# Side-chain requirements for a nanobody against a putative pterin-4-alpha-carbinolamine dehydratase

A surface that mixes aliphatic side chains with carboxylates poses a chemical problem: a binder must cover the nonpolar groups while paying for any water it strips from the charges. The largely helical site on this target, a putative pterin-4-alpha-carbinolamine dehydratase from Actinomycetes, is such a surface.

Target sequence: MALLLTGVEIDAALSDLGEWTGGPAGLSRVAELGTFPQAIGVVDRVAVVAEELDHHPDIDIRWRRLTFFCTTHSDGGVTALDLELASRIEAILREAFTKPAPRTVQ

Starting nanobody (VHH), 116 residues: EVQLVESGGGLVQPGRSLTLSCAASGFTSSILLMGWYRQAPGKQRELVAAIFRESGGYADSVKGRFTISRDNAKNSIYLQMNSLRPEDTALYYCAAELFRAPSYYWGQGTQVTVSS

Here is the predicted structure of the unmutated complex.
Amino acid sequence: MALLLTGVEIDAALSDLGEWTGGPAGLSRVAELGTFPQAIGVVDRVAVVAEELDHHPDIDIRWRRLTFFCTTHSDGGVTALDLELASRIEAILREAFTKPAPRTVQ
Amino acid sequence: EVQLVESGGGLVQPGRSLTLSCAASGFTSSILLMGWYRQAPGKQRELVAAIFRESGGYADSVKGRFTISRDNAKNSIYLQMNSLRPEDTALYYCAAELFRAPSYYWGQGTQVTVSS
Repeated sequence: MALLLTGVEIDAALSDLGEWTGGPAGLSRVAELGTFPQAIGVVDRVAVVAEELDHHPDIDIRWRRLTFFCTTHSDGGVTALDLELASRIEAILREAFTKPAPRTVQ
Repeated sequence: EVQLVESGGGLVQPGRSLTLSCAASGFTSSILLMGWYRQAPGKQRELVAAIFRESGGYADSVKGRFTISRDNAKNSIYLQMNSLRPEDTALYYCAAELFRAPSYYWGQGTQVTVSS
């Protein structure tokens, strides 16, 4: 699958993906949703994307706090698949943060 | 077919600037990463700048002097090289990486020579 990305490429990606951190070993994203059902909803959407890509993140769920970790274990580091997966996860998170909350809209 | 064509190389004096261009054609899906590599005689090819979407990353040796950018309307990337030094002398290659295989495409290179 994959050439391992260099530090220069990872820096470019992290600069674009703002809230993501990491290095050659993997890319990490911590997100805290407003409620536990919102967090589980994000996980469900990420699962669909991961199946489409045939490439899956590690997911840590602590109440409404999610940690996503993307790496290509078979290649021993970060590949282009990890960038695609991270980009798709970030798009899901941004949608979850920007959609009207269940709060009353005045 | 996918093609990457570099241009803009030349002979310049130290301290001057050059802009390299890379035109991409034949791509039917979005390009995940693009970048500029360079290879000086007797040295390994090294990545000096990469762009992911609109955001660039740089090798330490060129940070603050080089800027990578993209023009999606022209399907092109650029490398603005300021404050050029003799050690920037190299053959500069454009490269593109797609999400899936084939994973890497290379241009033919453009020579940059920085000399007094």

All structures and binding effects are computed rather than measured, and they may be mistaken. Each mutant is compared with the parent, the best design up to that point. Edits always refer to the binder, which is numbered sequentially rather than by an antibody scheme.

## L32V

Binder L32, in CDR1, rests against target A80 and L83. When L32V is introduced into the starting design, predicted binding improves. Valine keeps both partners, so the contacts do not explain the gain, although the shorter side chain may fit with less strain. L32V is carried forward.

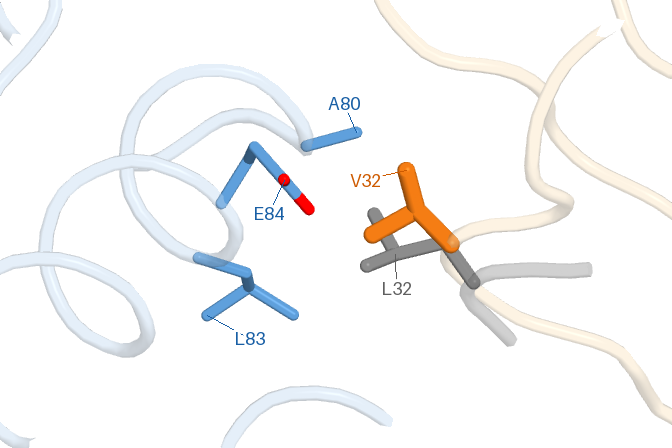
L32V beside target A80, L83 and E84, with the old side chain gray, the new one orange and target residues blue. Only one of the repeated predictions is pictured each time, with dashes for its possible hydrogen bonds; the discussion ignores those that don't recur across predictions.

## F52V+G57E+A59V

In CDR2, binder F52 lies against target A12, A13, D16, L17 and L83. Binder G57 grazes target V8, D11 and A12, and binder A59 just reaches the same V8. In silico, F52V+G57E+A59V should lower predicted affinity sharply. No reliable bound arrangement emerges. Losing the ring and adding a carboxylate near target D11 are plausible causes, but this mutant cannot separate them.

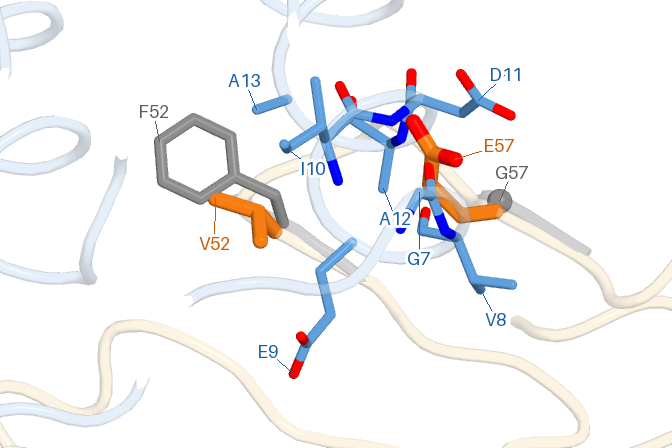
F52V and G57E laid onto the parent's pose, near target V8, D11, A12 and A13.

## R53G

Binder R53, in CDR2, forms a salt bridge with target D16 and a hydrogen bond to target S87. In simulations of the complex, the R53G mutant is predicted to bind far less favorably than the parent. Glycine only brushes D16, so the penalty probably reflects the loss of both charge pairing and side-chain packing, perhaps with added loop flexibility.

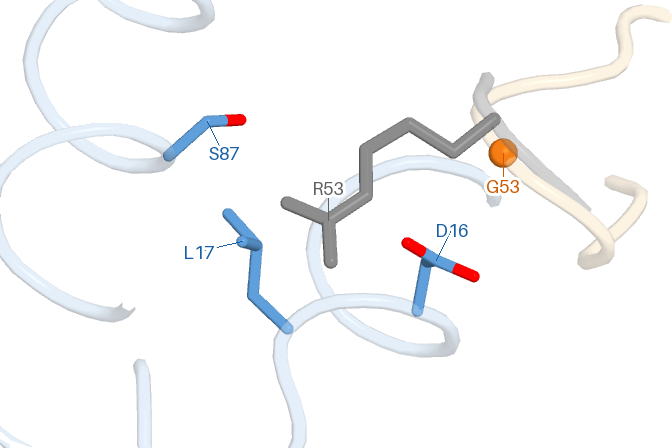
R53G with target D16, L17 and S87.

## S55V

Binder S55, also in CDR2, touches target S15 and D16 and hydrogen-bonds to the latter. S55V is predicted to hurt binding severely, and the complex cannot be modelled with confidence. Valine replaces the hydroxyl with nonpolar bulk, but without a dependable structure the cause remains open.

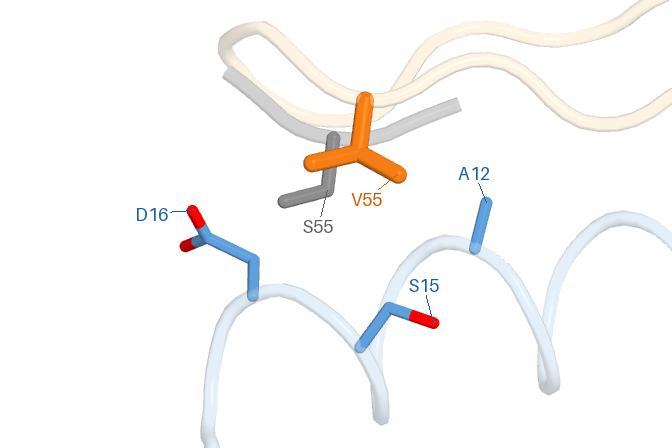
S55V with target A12, S15 and D16.

## F52I

The ring of binder F52 spans target A12, A13, D16, L17 and L83. When F52I is introduced into the parent, predicted binding is greatly weakened. The mutant has no well-defined placement on the target. Because isoleucine is also hydrophobic, the position appears to need the reach or flat shape of the ring.

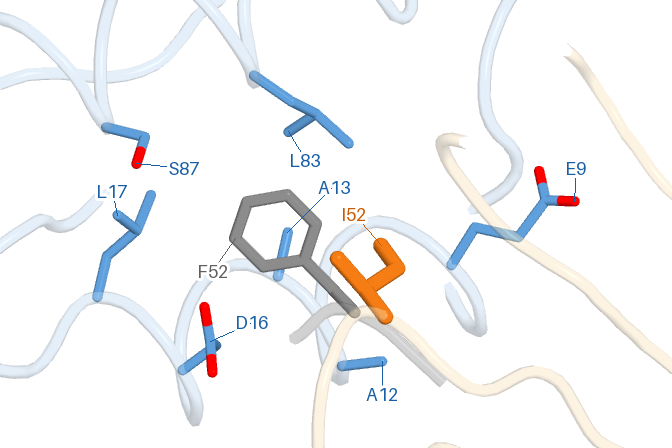
F52I among target A12, A13, D16, L17 and L83.

## V32P+S55N+L98D

Binder V32 contacts target A80 and L83, binder S55 contacts target S15 and D16, and binder L98, in CDR3, skims target A80. In silico, V32P+S55N+L98D is expected to reduce affinity substantially. The bound geometry is uncertain. Proline may distort CDR1, and aspartate adds negative charge near an acidic surface, but no single edit can be blamed.

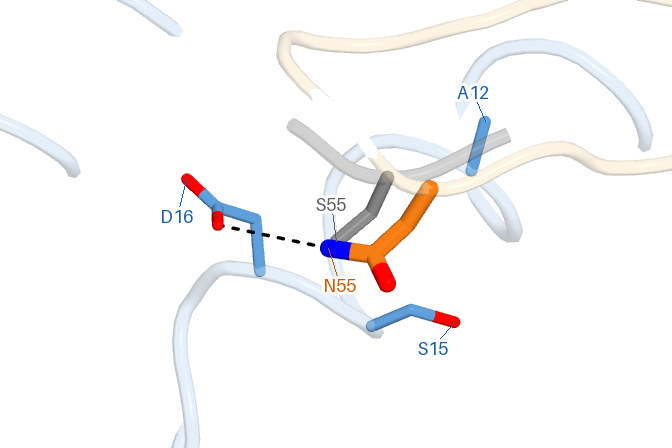
The S55N edit of this mutant, with target A12, S15 and D16.

## F99L

In the parent, F99 of CDR3 lies against target L53, L81 and E84. In simulations, the F99L mutant is predicted to bind more favorably. Leucine gives up target L53 but keeps L81 and E84, while binder E97 gains contact with target L3. The smaller side chain may let CDR3 settle more comfortably. The parent now carries L32V+F99L.

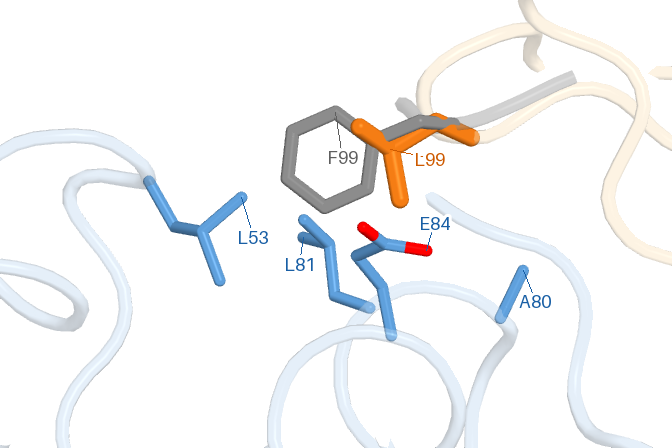
F99L with target L53, A80, L81 and E84.

## A50I+L99Y+P102Y

Binder A50 sits against target E9, binder L99 meets target L81 and E84, and binder P102 lightly touches target M1 and L3. Together, A50I+L99Y+P102Y is expected to damage binding badly, and no trustworthy complex results. All three edits add bulk, so crowding is a reasonable inference, although its location is unresolved.

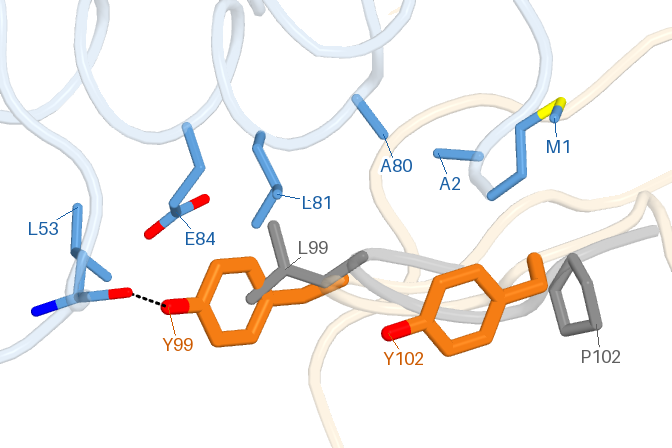
L99Y and P102Y with target M1, A2, L53, L81 and E84.

## V32M+S55N+G57F

Binder V32 meets target A80 and L83, binder S55 hydrogen-bonds to target D16, and binder G57 lies just within reach of target V8 and A12. When V32M+S55N+G57F is introduced, computed binding is much weaker. The nanobody cannot be placed reliably. S55N is shared with an earlier unfavorable mutant but is never tested alone, and the larger residues at binder positions 32 and 57 could equally be responsible.

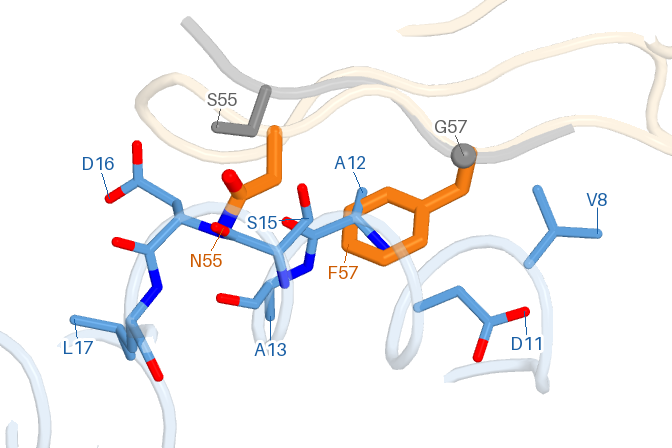
S55N and G57F laid onto the parent's pose, near target V8, A12, S15 and D16.

## S55E

Binder S55 offers a neutral hydrogen-bonding group to target D16 and also touches target S15. In silico, S55E is predicted to lower affinity markedly. Glutamate keeps both neighbors but brings its negative charge close to D16. The backbone of binder residues 53 to 55 now hydrogen-bonds to that aspartate, while the R53 salt bridge disappears. Binder F52 trades target A12 for S87, and binder E97 leaves target L3. Charge repulsion probably rearranges the interface at a cost the new hydrogen bonds do not repay.

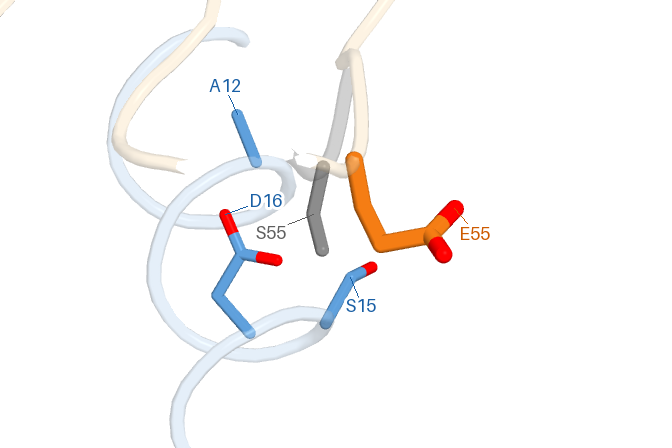
S55E with target A12, S15 and D16.

## R53F

In the current parent, binder R53 lies along target D16 and pairs with its charge. From simulations, the R53F mutant is expected to bind less favorably. The ring still contacts D16, but the salt bridge is gone, as is the contact between binder E97 and target L3. Retained packing may explain why the penalty is milder than with glycine.

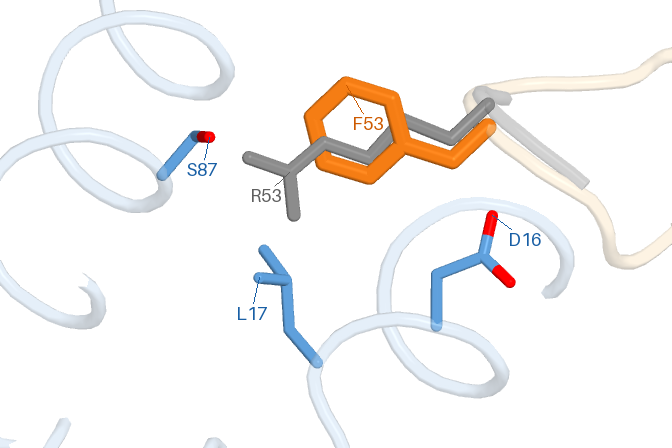
R53F with target D16, L17 and S87.

## A50R

The methyl group of binder A50, in CDR2, contacts target E9. A50R is predicted to impair binding heavily, leaving no credible bound structure. Although arginine could in principle pair with E9, the position probably lacks room for it. That reading also fits the mutant containing A50I.

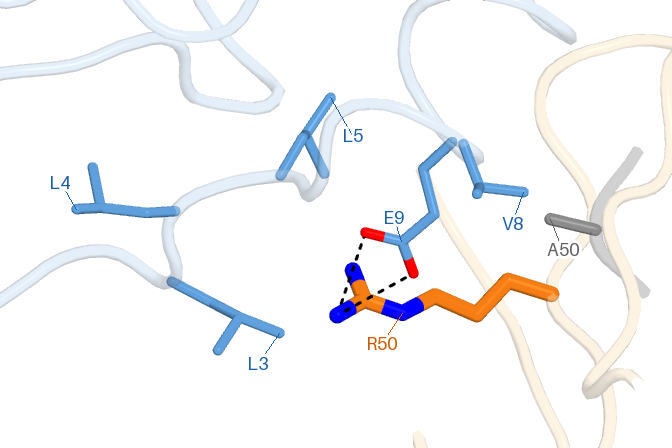
A50R with target L3, L5, V8 and E9.

## R53Y

Binder R53 supplies both packing and a positive charge to target D16. When R53Y is introduced into the parent, predicted binding weakens. Tyrosine stays against D16 and forms a hydrogen bond to target S87, but this neutral interaction apparently cannot replace the salt bridge.

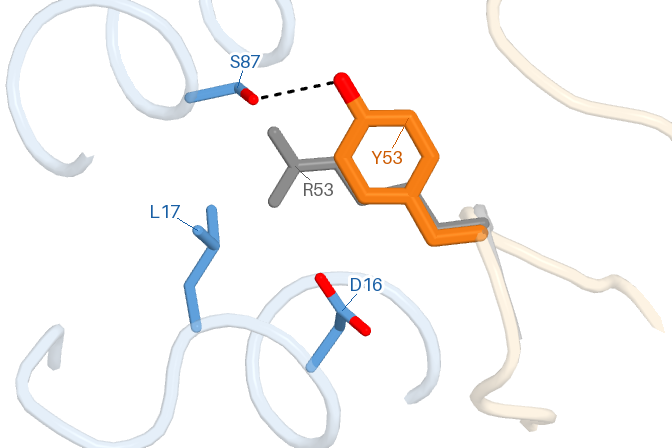
R53Y with target D16, L17 and S87.

## G57W

Binder G57 makes only glancing contact with target V8 and A12. In silico, G57W is expected to cut affinity steeply. The model yields no dependable complex. The target helix may pass too close to admit a large side chain, or the loop may need glycine's backbone freedom. Either fits the mutants containing G57E and G57F.

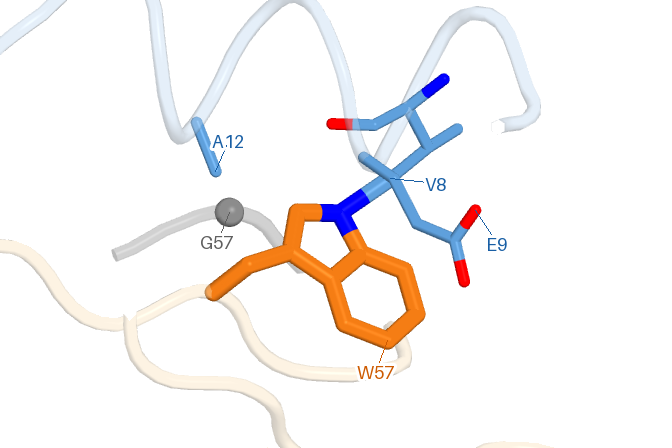
G57W with target V8, E9 and A12.

## E54D+E97I+Y104K

Binder E54 grazes target D16. Binder E97 contacts target L3 and A80 and lies near the like charge of target E9, while binder Y104 touches that L3 and hydrogen-bonds to that E9. In simulations, the E54D+E97I+Y104K mutant is predicted to bind more favorably than the parent.

Binder D54 remains peripheral, and binder I97 and K104 both contact target L3. Position 97 no longer reaches target A80, the tyrosine hydrogen bond is gone, and binder L47 loses target T6. Removing a carboxylate near target E9 and adding a positive charge plausibly outweigh these losses, though no edit is isolated. All three are carried forward.

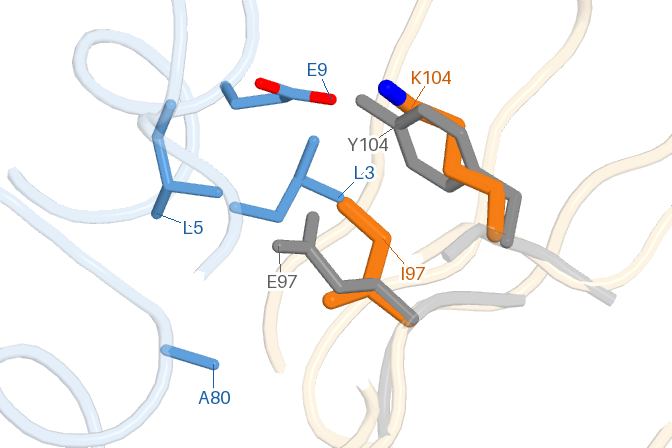
E97I and Y104K with target L3, L5, E9 and A80.

## R53F revisited

In this parent, binder R53 pairs with target D16 and hydrogen-bonds to target S87, but also approaches the positive charge of target R94. R53F is again predicted to hurt binding. Phenylalanine retains only the packing against D16, and binder A50 loses target V8. Any relief of repulsion from R94 seems too small to offset the lost polar interactions.

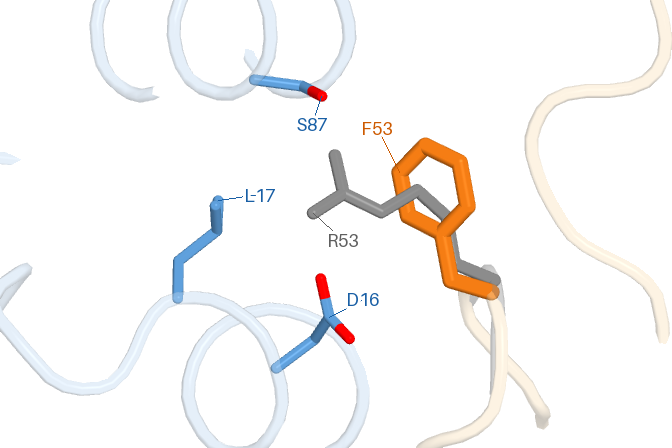
R53F in this parent, with target D16, L17 and S87.

## S55F

Binder S55 still touches target S15 and hydrogen-bonds to target D16. When S55F is introduced, modelled binding weakens. The ring contacts both residues but forms no hydrogen bond, so it may shield the carboxylate from water without offering a polar partner.

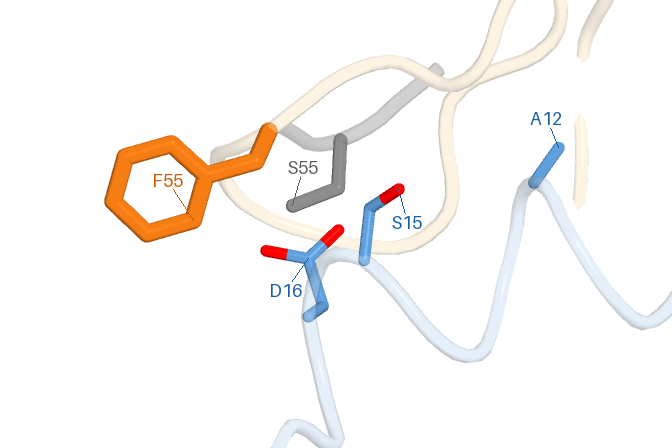
S55F with target A12, S15 and D16.

## S55I

This edit replaces the same binder serine, beside target S15 and D16, with a branched aliphatic residue. In silico, S55I is expected to leave affinity essentially unchanged, and the parent is retained.

Isoleucine keeps both neighbors, and the backbones of binder I55 and R53 hydrogen-bond to target D16. Binder F52 gains target S87, binder L33 exchanges target L5 and L83 for A13, and binder A50 loses target V8. The backbone bonds may compensate for the missing hydroxyl. The contacts do not explain why the similar valine fares so much worse, although it is tested in a different parent.

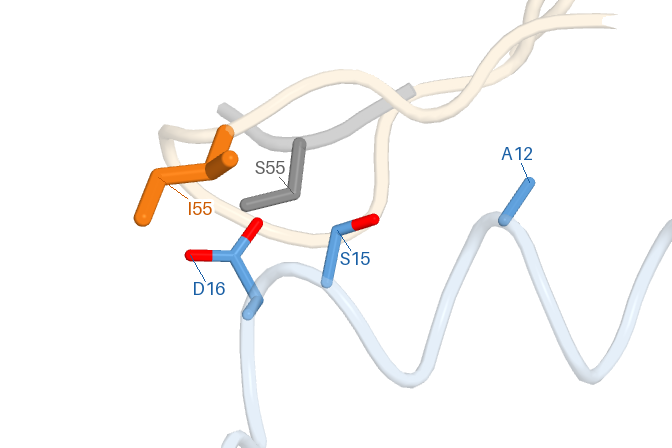
S55I with target A12, S15 and D16.

## Final design and site preferences

The best design carries L32V+E54D+E97I+F99L+Y104K. It is predicted to bind far better than the start, and its interface is modelled with confidence.

Final sequence: EVQLVESGGGLVQPGRSLTLSCAASGFTSSIVLMGWYRQAPGKQRELVAAIFRDSGGYADSVKGRFTISRDNAKNSIYLQMNSLRPEDTALYYCAAILLRAPSKYWGQGTQVTVSS

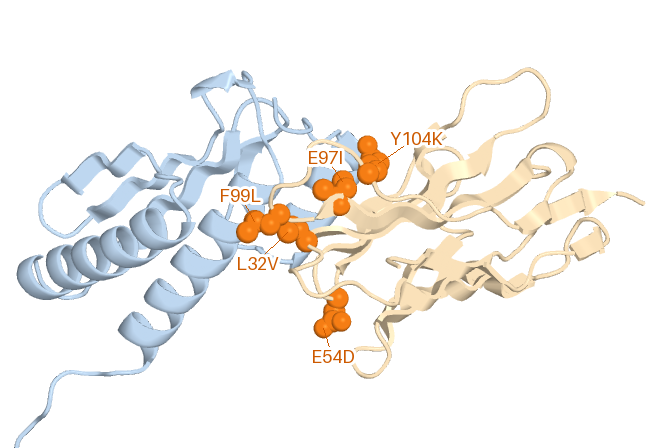
The final complex, with the target pale blue, the binder pale orange and side chains that differ from the start as orange spheres.

The predictions favor an interface anchored by CDR2. Binder position 52 prefers phenylalanine across target A12, A13, L17 and L83, and binder position 53 prefers arginine paired with target D16. Serine at binder position 55 hydrogen-bonds to the same aspartate, and isoleucine is the only tested replacement that holds predicted affinity. Binder positions 50 and 57 do best as alanine and glycine.

Around this core, the predictions favor modest aliphatic side chains: binder V32 on target A80 and L83, and binder L99 on target L81 and E84. Binder I97 and K104 cover target L3 and are supported only as a set with E54D. Binder L33 and L47 add packing around target E9, and binder R100 hydrogen-bonds to the backbone of target L53, but none of these three is varied.

The predictions disfavor bulk at binder positions 50 and 57, loss of the ring at 52, loss of the positive charge at 53, and valine, phenylalanine or glutamate at 55. More tentatively, they favor keeping binder carboxylates away from target E9.